Biochemist: The site's only aromatic residue is a phenylalanine near the end of the target, the cytochrome c oxidase copper chaperone. The binder is a nanobody, numbered sequentially.

Target: MSTLSAASLESSAGTGSTEQKKPLKPCCACPETKKVRDACIIEKGEEKCTDLIEAHKECMRALGFKI

Starting nanobody: QVQLQESGGGLVQPGGSLRLSCAASGSTSNIIMMGWYRQDPGKGRELVALILSRGRAVYAGSVKGRFTISRDNAKNTVYLEMSSLKPEDTAVYYCNANKLLEPGVLLEFWGQGTQVTVSS

In silico complex, binder last:
């Protein structure tokens, strides 16, 4: 379903992404904390990545998701 | 409306240090995370460091151990302490803030960027 978000993204592209609404789904929210968590788990195993696991959970909870 | 003002960039030799600052002003309630991104010409922005409202920090692997992000909540300011700088750290550094508008909906804000150049 098309949204006004695409138009808003296009209008922001020339000046950077200022004041842009970002509705997010749980699968796709907090991508940066997810990336660093996943990289840590792959490299060192889950038990050595508690801080990054909590960082991703903290980011997700701050967005209002229940995890 | 949130305005982000970066400062502290400049020219530095390899192995040197810089401290970037980003002051947030305006309607700063419910900023749930702030961070620093950097961009080489012709490339996308990449995360450098992120700090959550409770103070937890996350770093890109390439800067972990060399950079430290911190936040002064009284001043609505985040800092990036950069040490052991390398030529590959050369980029424009952008401050980023995300304000929670509604559950699952953010407003994202960017600063104007500050140049960091590491060259002998």
């Amino acid at each position: 379903m098309s949204t006004l978000s695409a138009a808003s993204l296009e209008s922001s592209a020339g000046t950077g992404s200022t004041e842009q609404k970002k509705p997010l789904k749980p699968c796709c929210a907090c991508p940066e904390t997810k990336k660093v968590r996943d990289a840590c788990i792959i490299e060192k195993g889950e038990e050595k990545c508690t801080d990054l696991i909590e960082a991703h959970k903290e980011c997700m909870r701050a967005l209002g998701f229940k995890i | 409306q949130v305005q982000l003002q970066e400062s502290g960039g400049g020219l530095v030799q390899p192995g040197g240090s810089l401290r970037l600052s980003c002051a947030a002003s305006g309607s700063t309630s419910n900023i749930i995370m702030m961070g620093w991104y950097r961009q080489d010409p012709g490339k996308g922005r990449e995360l450098v460091a992120l700090i959550l409202s409770r103070g937890r920090a996350v770093y890109a692997g390439s800067v972990k151990g060399r950079f430290t992000i911190s936040r002064d909540n009284a001043k609505n300011t985040v800092y990036l302490e950069m040490s052991s700088l390398k030529p590959e750290d050369t980029a424009v550094y952008y401050c980023n803030a995300n304000k929670l508008l509604e559950p699952g909906v953010l407003l994202e804000f960017w600063g104007q960027g500050t140049q960091v150049t590491v060259s002998s």

Structural biologist: Every structure and binding effect here is a model's prediction, not an experimental finding. The starting nanobody, our initial running best, has no reliable docking position, so its contacts are unknown.

Biochemist: What does L100->A do in the nanobody's CDR3?

Structural biologist: Trimming this leucine is predicted to be tolerated. The placement stays uncertain, and the running best stands.

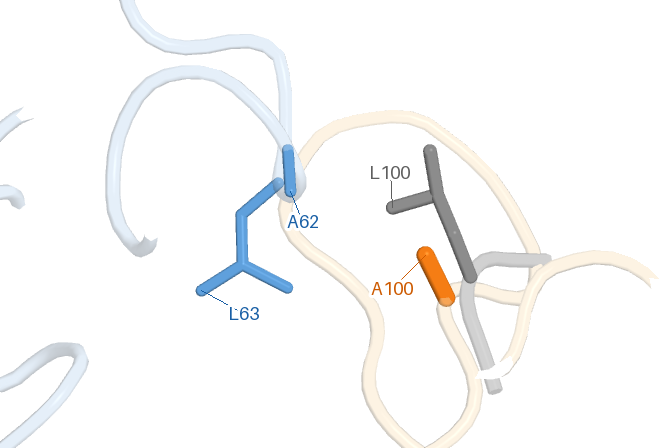
L100->A near target A62 and L63, with the old side chain gray, the new one orange and target residues blue. Dashes in these pictures mark polar contacts in a single prediction; the discussion ignores those that don't recur across predictions.

Biochemist: And L52->D/R54->Q/G104->D, spanning CDR2 and CDR3?

Structural biologist: Together they are predicted to be damaging and are dropped. The nanobody becomes more negative, but no dependable contacts explain the loss.

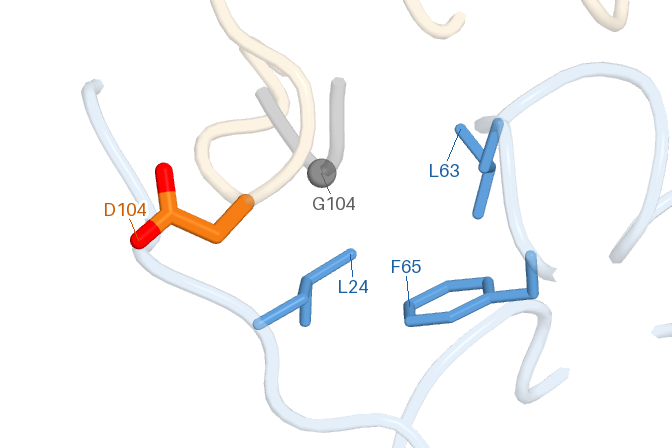
G104->D near target L24, L63 and F65.

Biochemist: V58->L/V105->D/E108->H changes the same loops.

Structural biologist: This is also predicted to be damaging. The complex remains undefined, and no single substitution can be blamed.

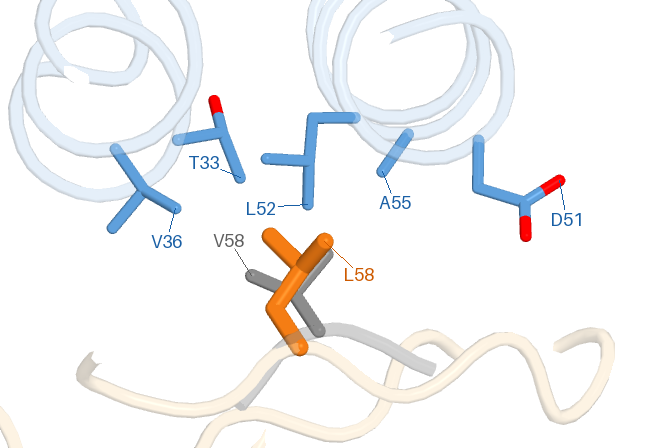
V58->L near target T33, V36, D51, L52 and A55.

Biochemist: What about L52->F/P103->I/L107->E?

Structural biologist: The set is predicted to be tolerated, with no gain and no settled pose. We keep the starting sequence.

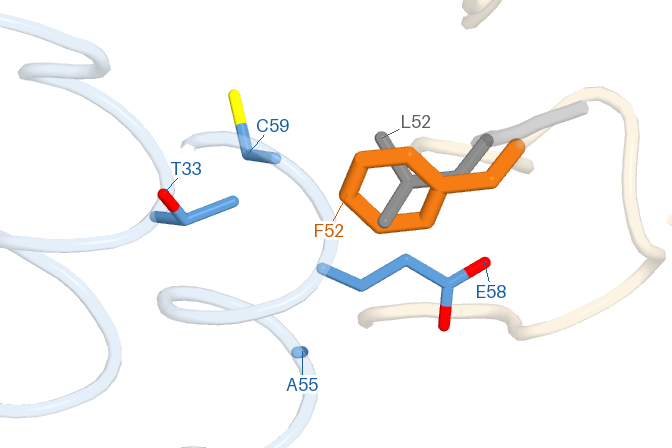
L52->F near target T33, A55, E58 and C59.

Biochemist: R54->V removes a positive charge from CDR2.

Structural biologist: Losing it is predicted to be tolerated, though it neither settles the docking nor displaces the running best.

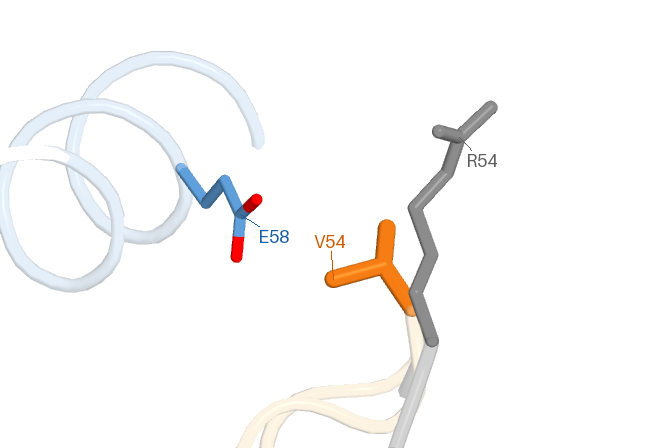
R54->V near target E58.

Biochemist: Does V105->L in CDR3 matter?

Structural biologist: The longer side chain is predicted to be neutral. Its partners are unknown, and valine stays.

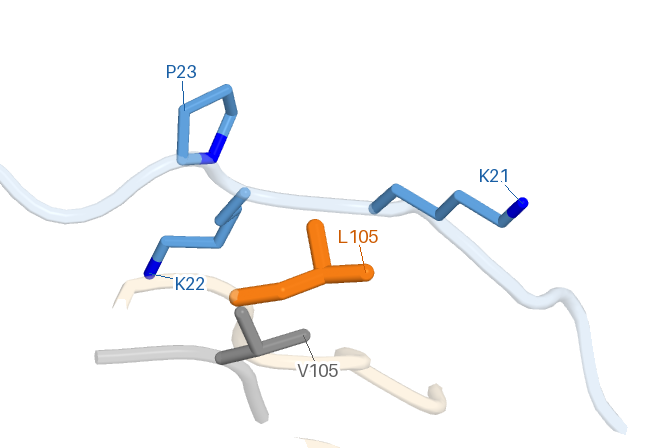
V105->L near target K21, K22 and P23.

Biochemist: V58->W puts a large ring in CDR2.

Structural biologist: That is predicted to be damaging. Bulk may be unwelcome here, though no trustworthy pose confirms it.

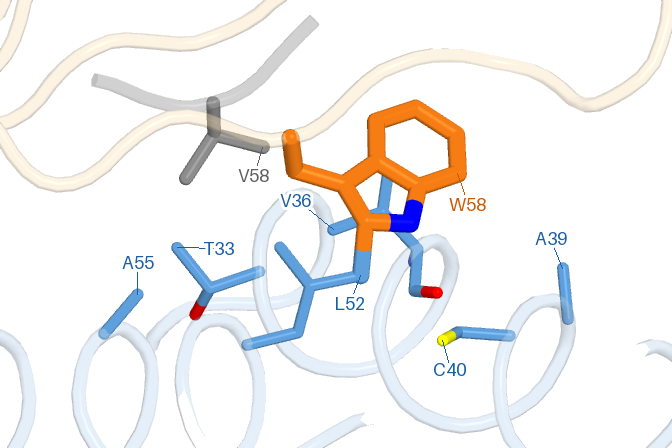
V58->W near target T33, V36, A39, C40, L52 and A55.

Biochemist: R56->W/L101->F/L106->F adds aromatics to CDR2 and CDR3.

Structural biologist: The combination is predicted to be damaging, with no defined interface to say why. The start remains the running best.

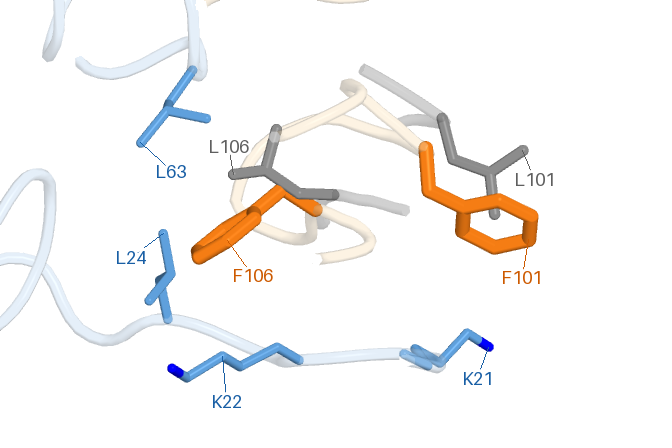
L101->F/L106->F near target K21, K22, L24 and L63.

Biochemist: And P103->I by itself?

Structural biologist: Alone, it is predicted to be advantageous and becomes the running best. A pose emerges, although I103 makes no consistent target contact. Removing proline may free the CDR3 backbone to fit, a benefit not seen alongside L52->F/L107->E.

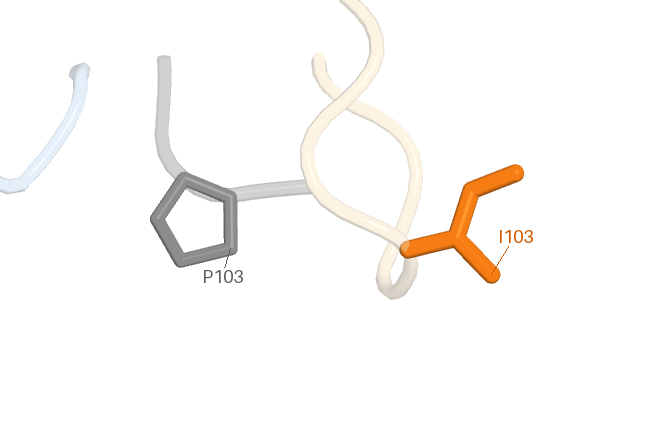
P103->I with the two binders superimposed and no target residue close enough to draw.

Biochemist: From there, what of L52->F/G104->Y/L106->A?

Structural biologist: Beforehand, L52 rests on target A55, E58 and C59, and G104 grazes target L24. L106 lies against target K22, L24 and L63, with a backbone hydrogen bond to K22. The substitutions are predicted to be advantageous, and all carry forward.

F52 keeps the same helical patch. Y104 packs against target P23, G64 and F65, while its backbone hydrogen-bonds to those of target L24 and L63. A106 makes a backbone hydrogen bond to target S8. The nanobody shifts, so its I32, L50 and V58 lose packing on target L63, E32 and V36, respectively. Y104 plausibly anchors the new arrangement, but its share is not isolated.

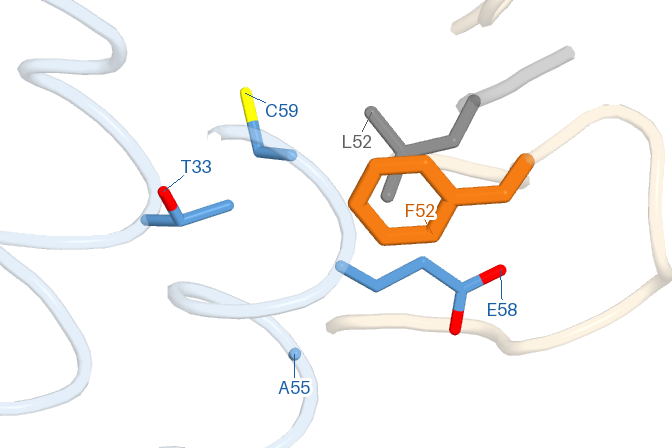
L52->F near target T33, A55, E58 and C59.

Biochemist: Next comes M33->F/F52->R/R56->K.

Structural biologist: M33 in CDR1 touches target L4 and C59, and F52 covers its helical patch. R56 lies along target E54, A55 and E58, forming a salt bridge with E58. The set is predicted to be severely damaging and is discarded. The pose is lost, perhaps because arginine puts charge where a ring packed, or because lysine bridges less well.

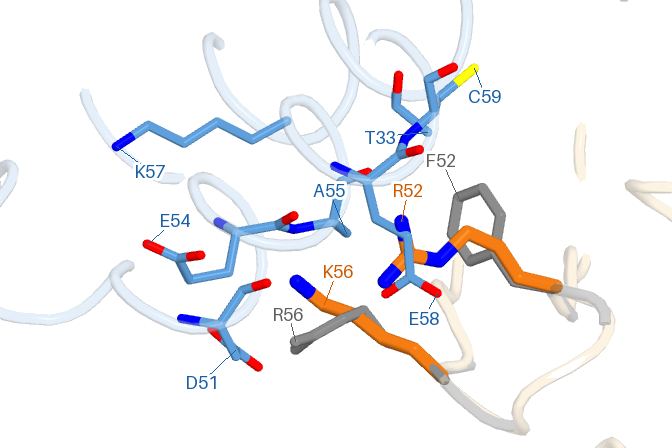
F52->R/R56->K overlaid on the earlier pose, near target T33, D51, E54, A55, K57, E58 and C59.

Biochemist: How does L50->Q/N98->V/A106->W fare?

Structural biologist: L50 in CDR2 brushes target T33, N98 in CDR3 meets target L4, and A106 bonds to target S8. Replacing them is predicted to be heavily damaging, and no reliable docking survives. Crowding by tryptophan or added polarity at 50 could be responsible.

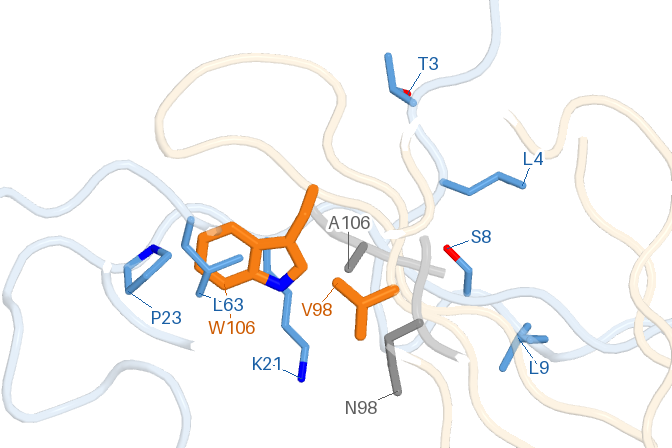
N98->V/A106->W near target T3, L4, S8, L9, K21, P23 and L63.

Biochemist: What about Y104->W alone?

Structural biologist: The tyrosine sits against target P23, G64 and F65, with backbone bonds to target L24 and L63. Tryptophan is predicted to be severely damaging. The pose dissolves, suggesting that the larger ring cannot fit while the backbones stay paired.

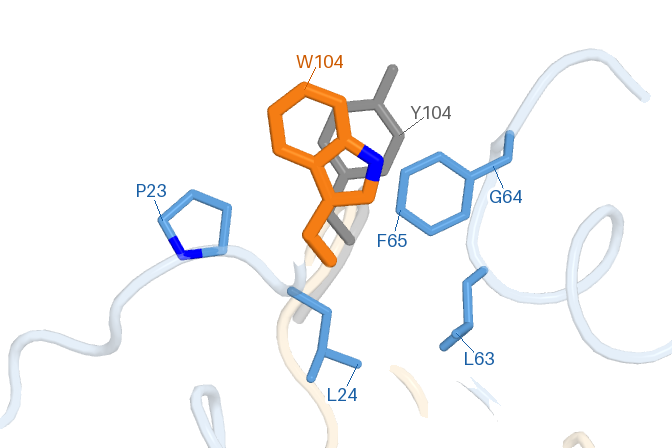
Y104->W overlaid on the earlier pose, near target P23, L24, L63, G64 and F65.

Biochemist: And I32->V/M33->V/Y104->F?

Structural biologist: In CDR1, I32 contacts target A62 and M33 contacts target L4 and C59, while Y104 holds the loops just described. This design is predicted to be strongly damaging and has no dependable placement. Either the shortened CDR1 side chains or the missing hydroxyl might account for it.

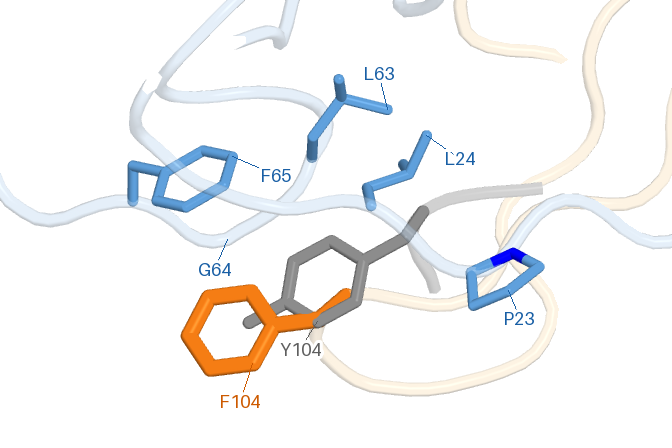
Y104->F near target P23, L24, L63, G64 and F65.

Biochemist: M33->Y replaces that methionine, on target L4 and C59, with a ring.

Structural biologist: It is predicted to be tolerated, leaving the running best unchanged. Y33 only skims target C59, but the nanobody shifts and I32 regains target L63, which may compensate.

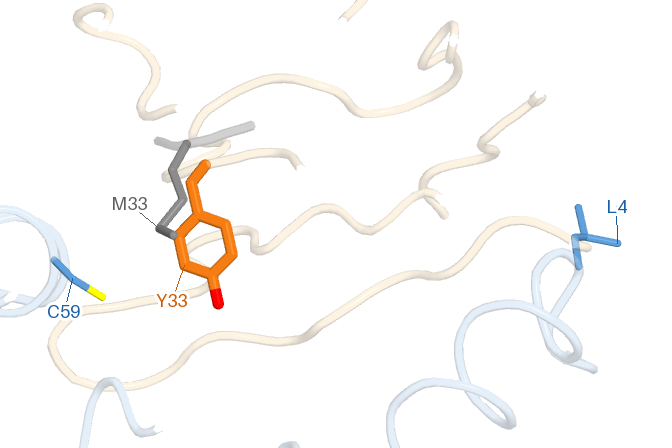
M33->Y near target L4 and C59.

Biochemist: What does L107->E do on its own?

Structural biologist: This CDR3 leucine has only glancing contact with target L9 and K21. Glutamate is predicted to be advantageous and joins the running best. It packs against target K21, whose positive charge probably suits an acid. Its earlier appearance brought no gain, but that was among other substitutions and without a settled pose.

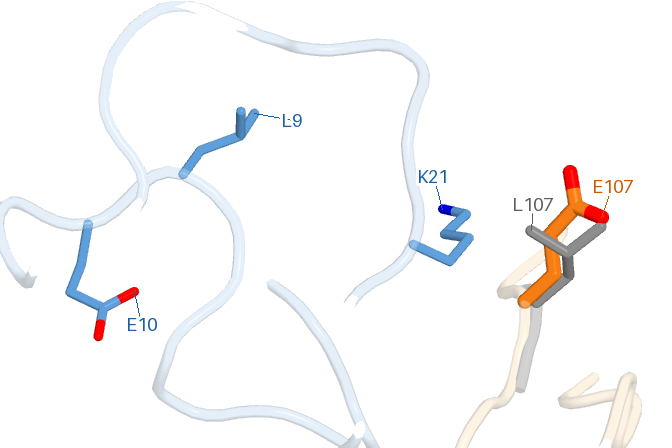
L107->E near target L9, E10 and K21.

Biochemist: T28->I changes a CDR1 residue with no regular target partner.

Structural biologist: Isoleucine is predicted to be tolerated but is not kept. It finds no partner either, which likely explains the indifference.

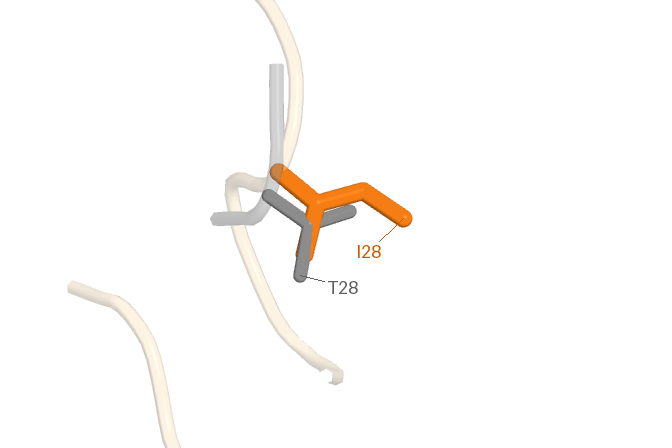
T28->I, with no target residue close enough to draw.

Biochemist: And L50->H?

Structural biologist: In the running best, L50 packs against target T33. The prediction is that histidine is severely damaging. It scarcely reaches that threonine, so a rigid, polar ring seems a poor replacement for leucine. That fits the earlier loss involving glutamine here.

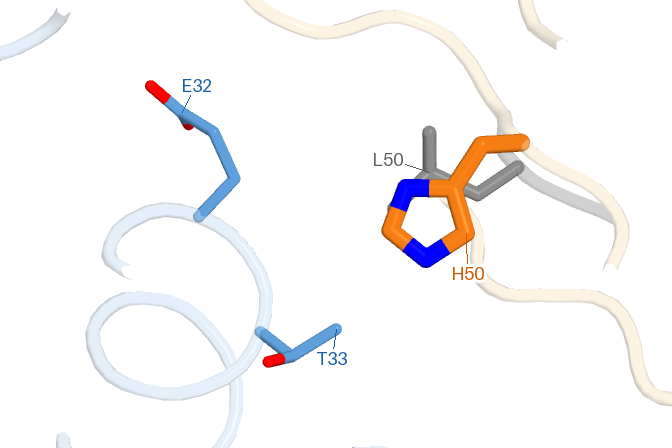
L50->H near target E32 and T33.

Biochemist: What happens with M33->Y/R54->S/N98->R?

Structural biologist: At this point M33 touches target L4, R54 forms a salt bridge with target E58, and N98 hydrogen-bonds to target T3 and packs on L4. The combination is predicted to be advantageous and is adopted.

Y33 grazes target C59, S54 hydrogen-bonds to target E58, and R98 reaches the backbone of target A29. The nanobody's V105 loses target P23. Trading contacts at the target's N-terminus for one at A29 may help, but the credit belongs to the set.

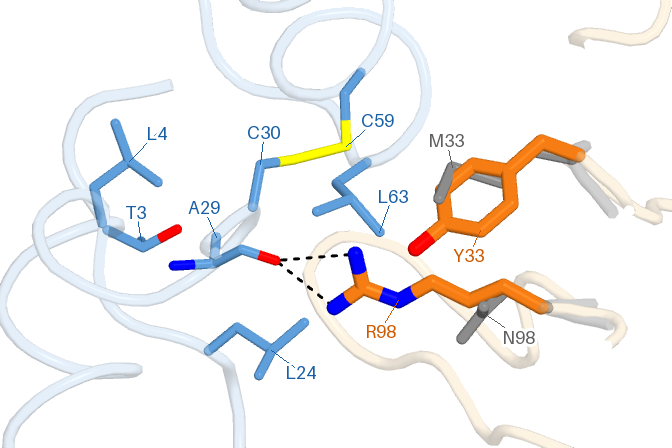
M33->Y/N98->R near target T3, L4, L24, A29, C30, C59 and L63.

Biochemist: Which design is best overall?

Structural biologist: That one, carrying M33->Y/L52->F/R54->S/N98->R/P103->I/G104->Y/L106->A/L107->E. It is predicted to bind far better than the start, with a confidently modelled interface.

Final nanobody: QVQLQESGGGLVQPGGSLRLSCAASGSTSNIIYMGWYRQDPGKGRELVALIFSSGRAVYAGSVKGRFTISRDNAKNTVYLEMSSLKPEDTAVYYCNARKLLEIYVAEEFWGQGTQVTVSS

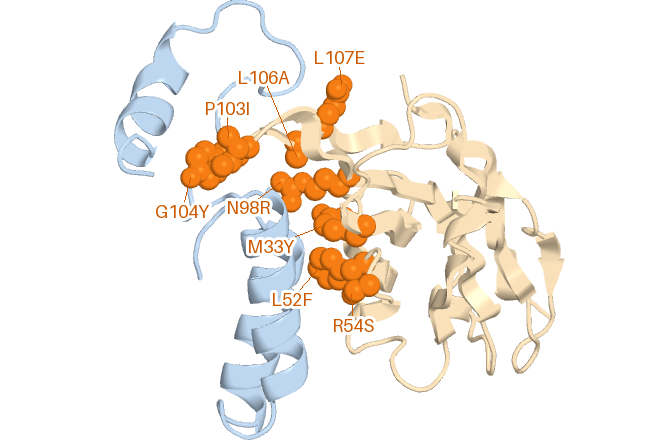
The whole final complex, target pale blue and nanobody pale orange, with side chains that differ from the start as orange spheres.

Biochemist: So what does this target want?

Structural biologist: The predictions favor tyrosine at nanobody position 104, packed against target P23, G64 and F65, with its backbone paired to target L24 and L63. Nearby, hydrophobic I32, L100 and I103 cover the target stretch from A62 to G64. Target K21 favors an acid, forming a salt bridge with E107 in the final design while L101 and V105 pack against it.

On the target helix bearing A55, E58 and C59, the models favor hydrophobic F52, with R56 and S54 supplying a salt bridge and a hydrogen bond to E58. R98 donates a hydrogen bond to the target's A29 backbone, and framework Y37 and L47 rest on target E32.

The predictions argue for keeping leucine at nanobody position 50, and against histidine there or tryptophan at 104. Proline at 103 and tryptophan at 58 also look unfavorable, though those comparisons involve the poorly placed starting design. Charge at 52 is suspect too, but appears only alongside other substitutions.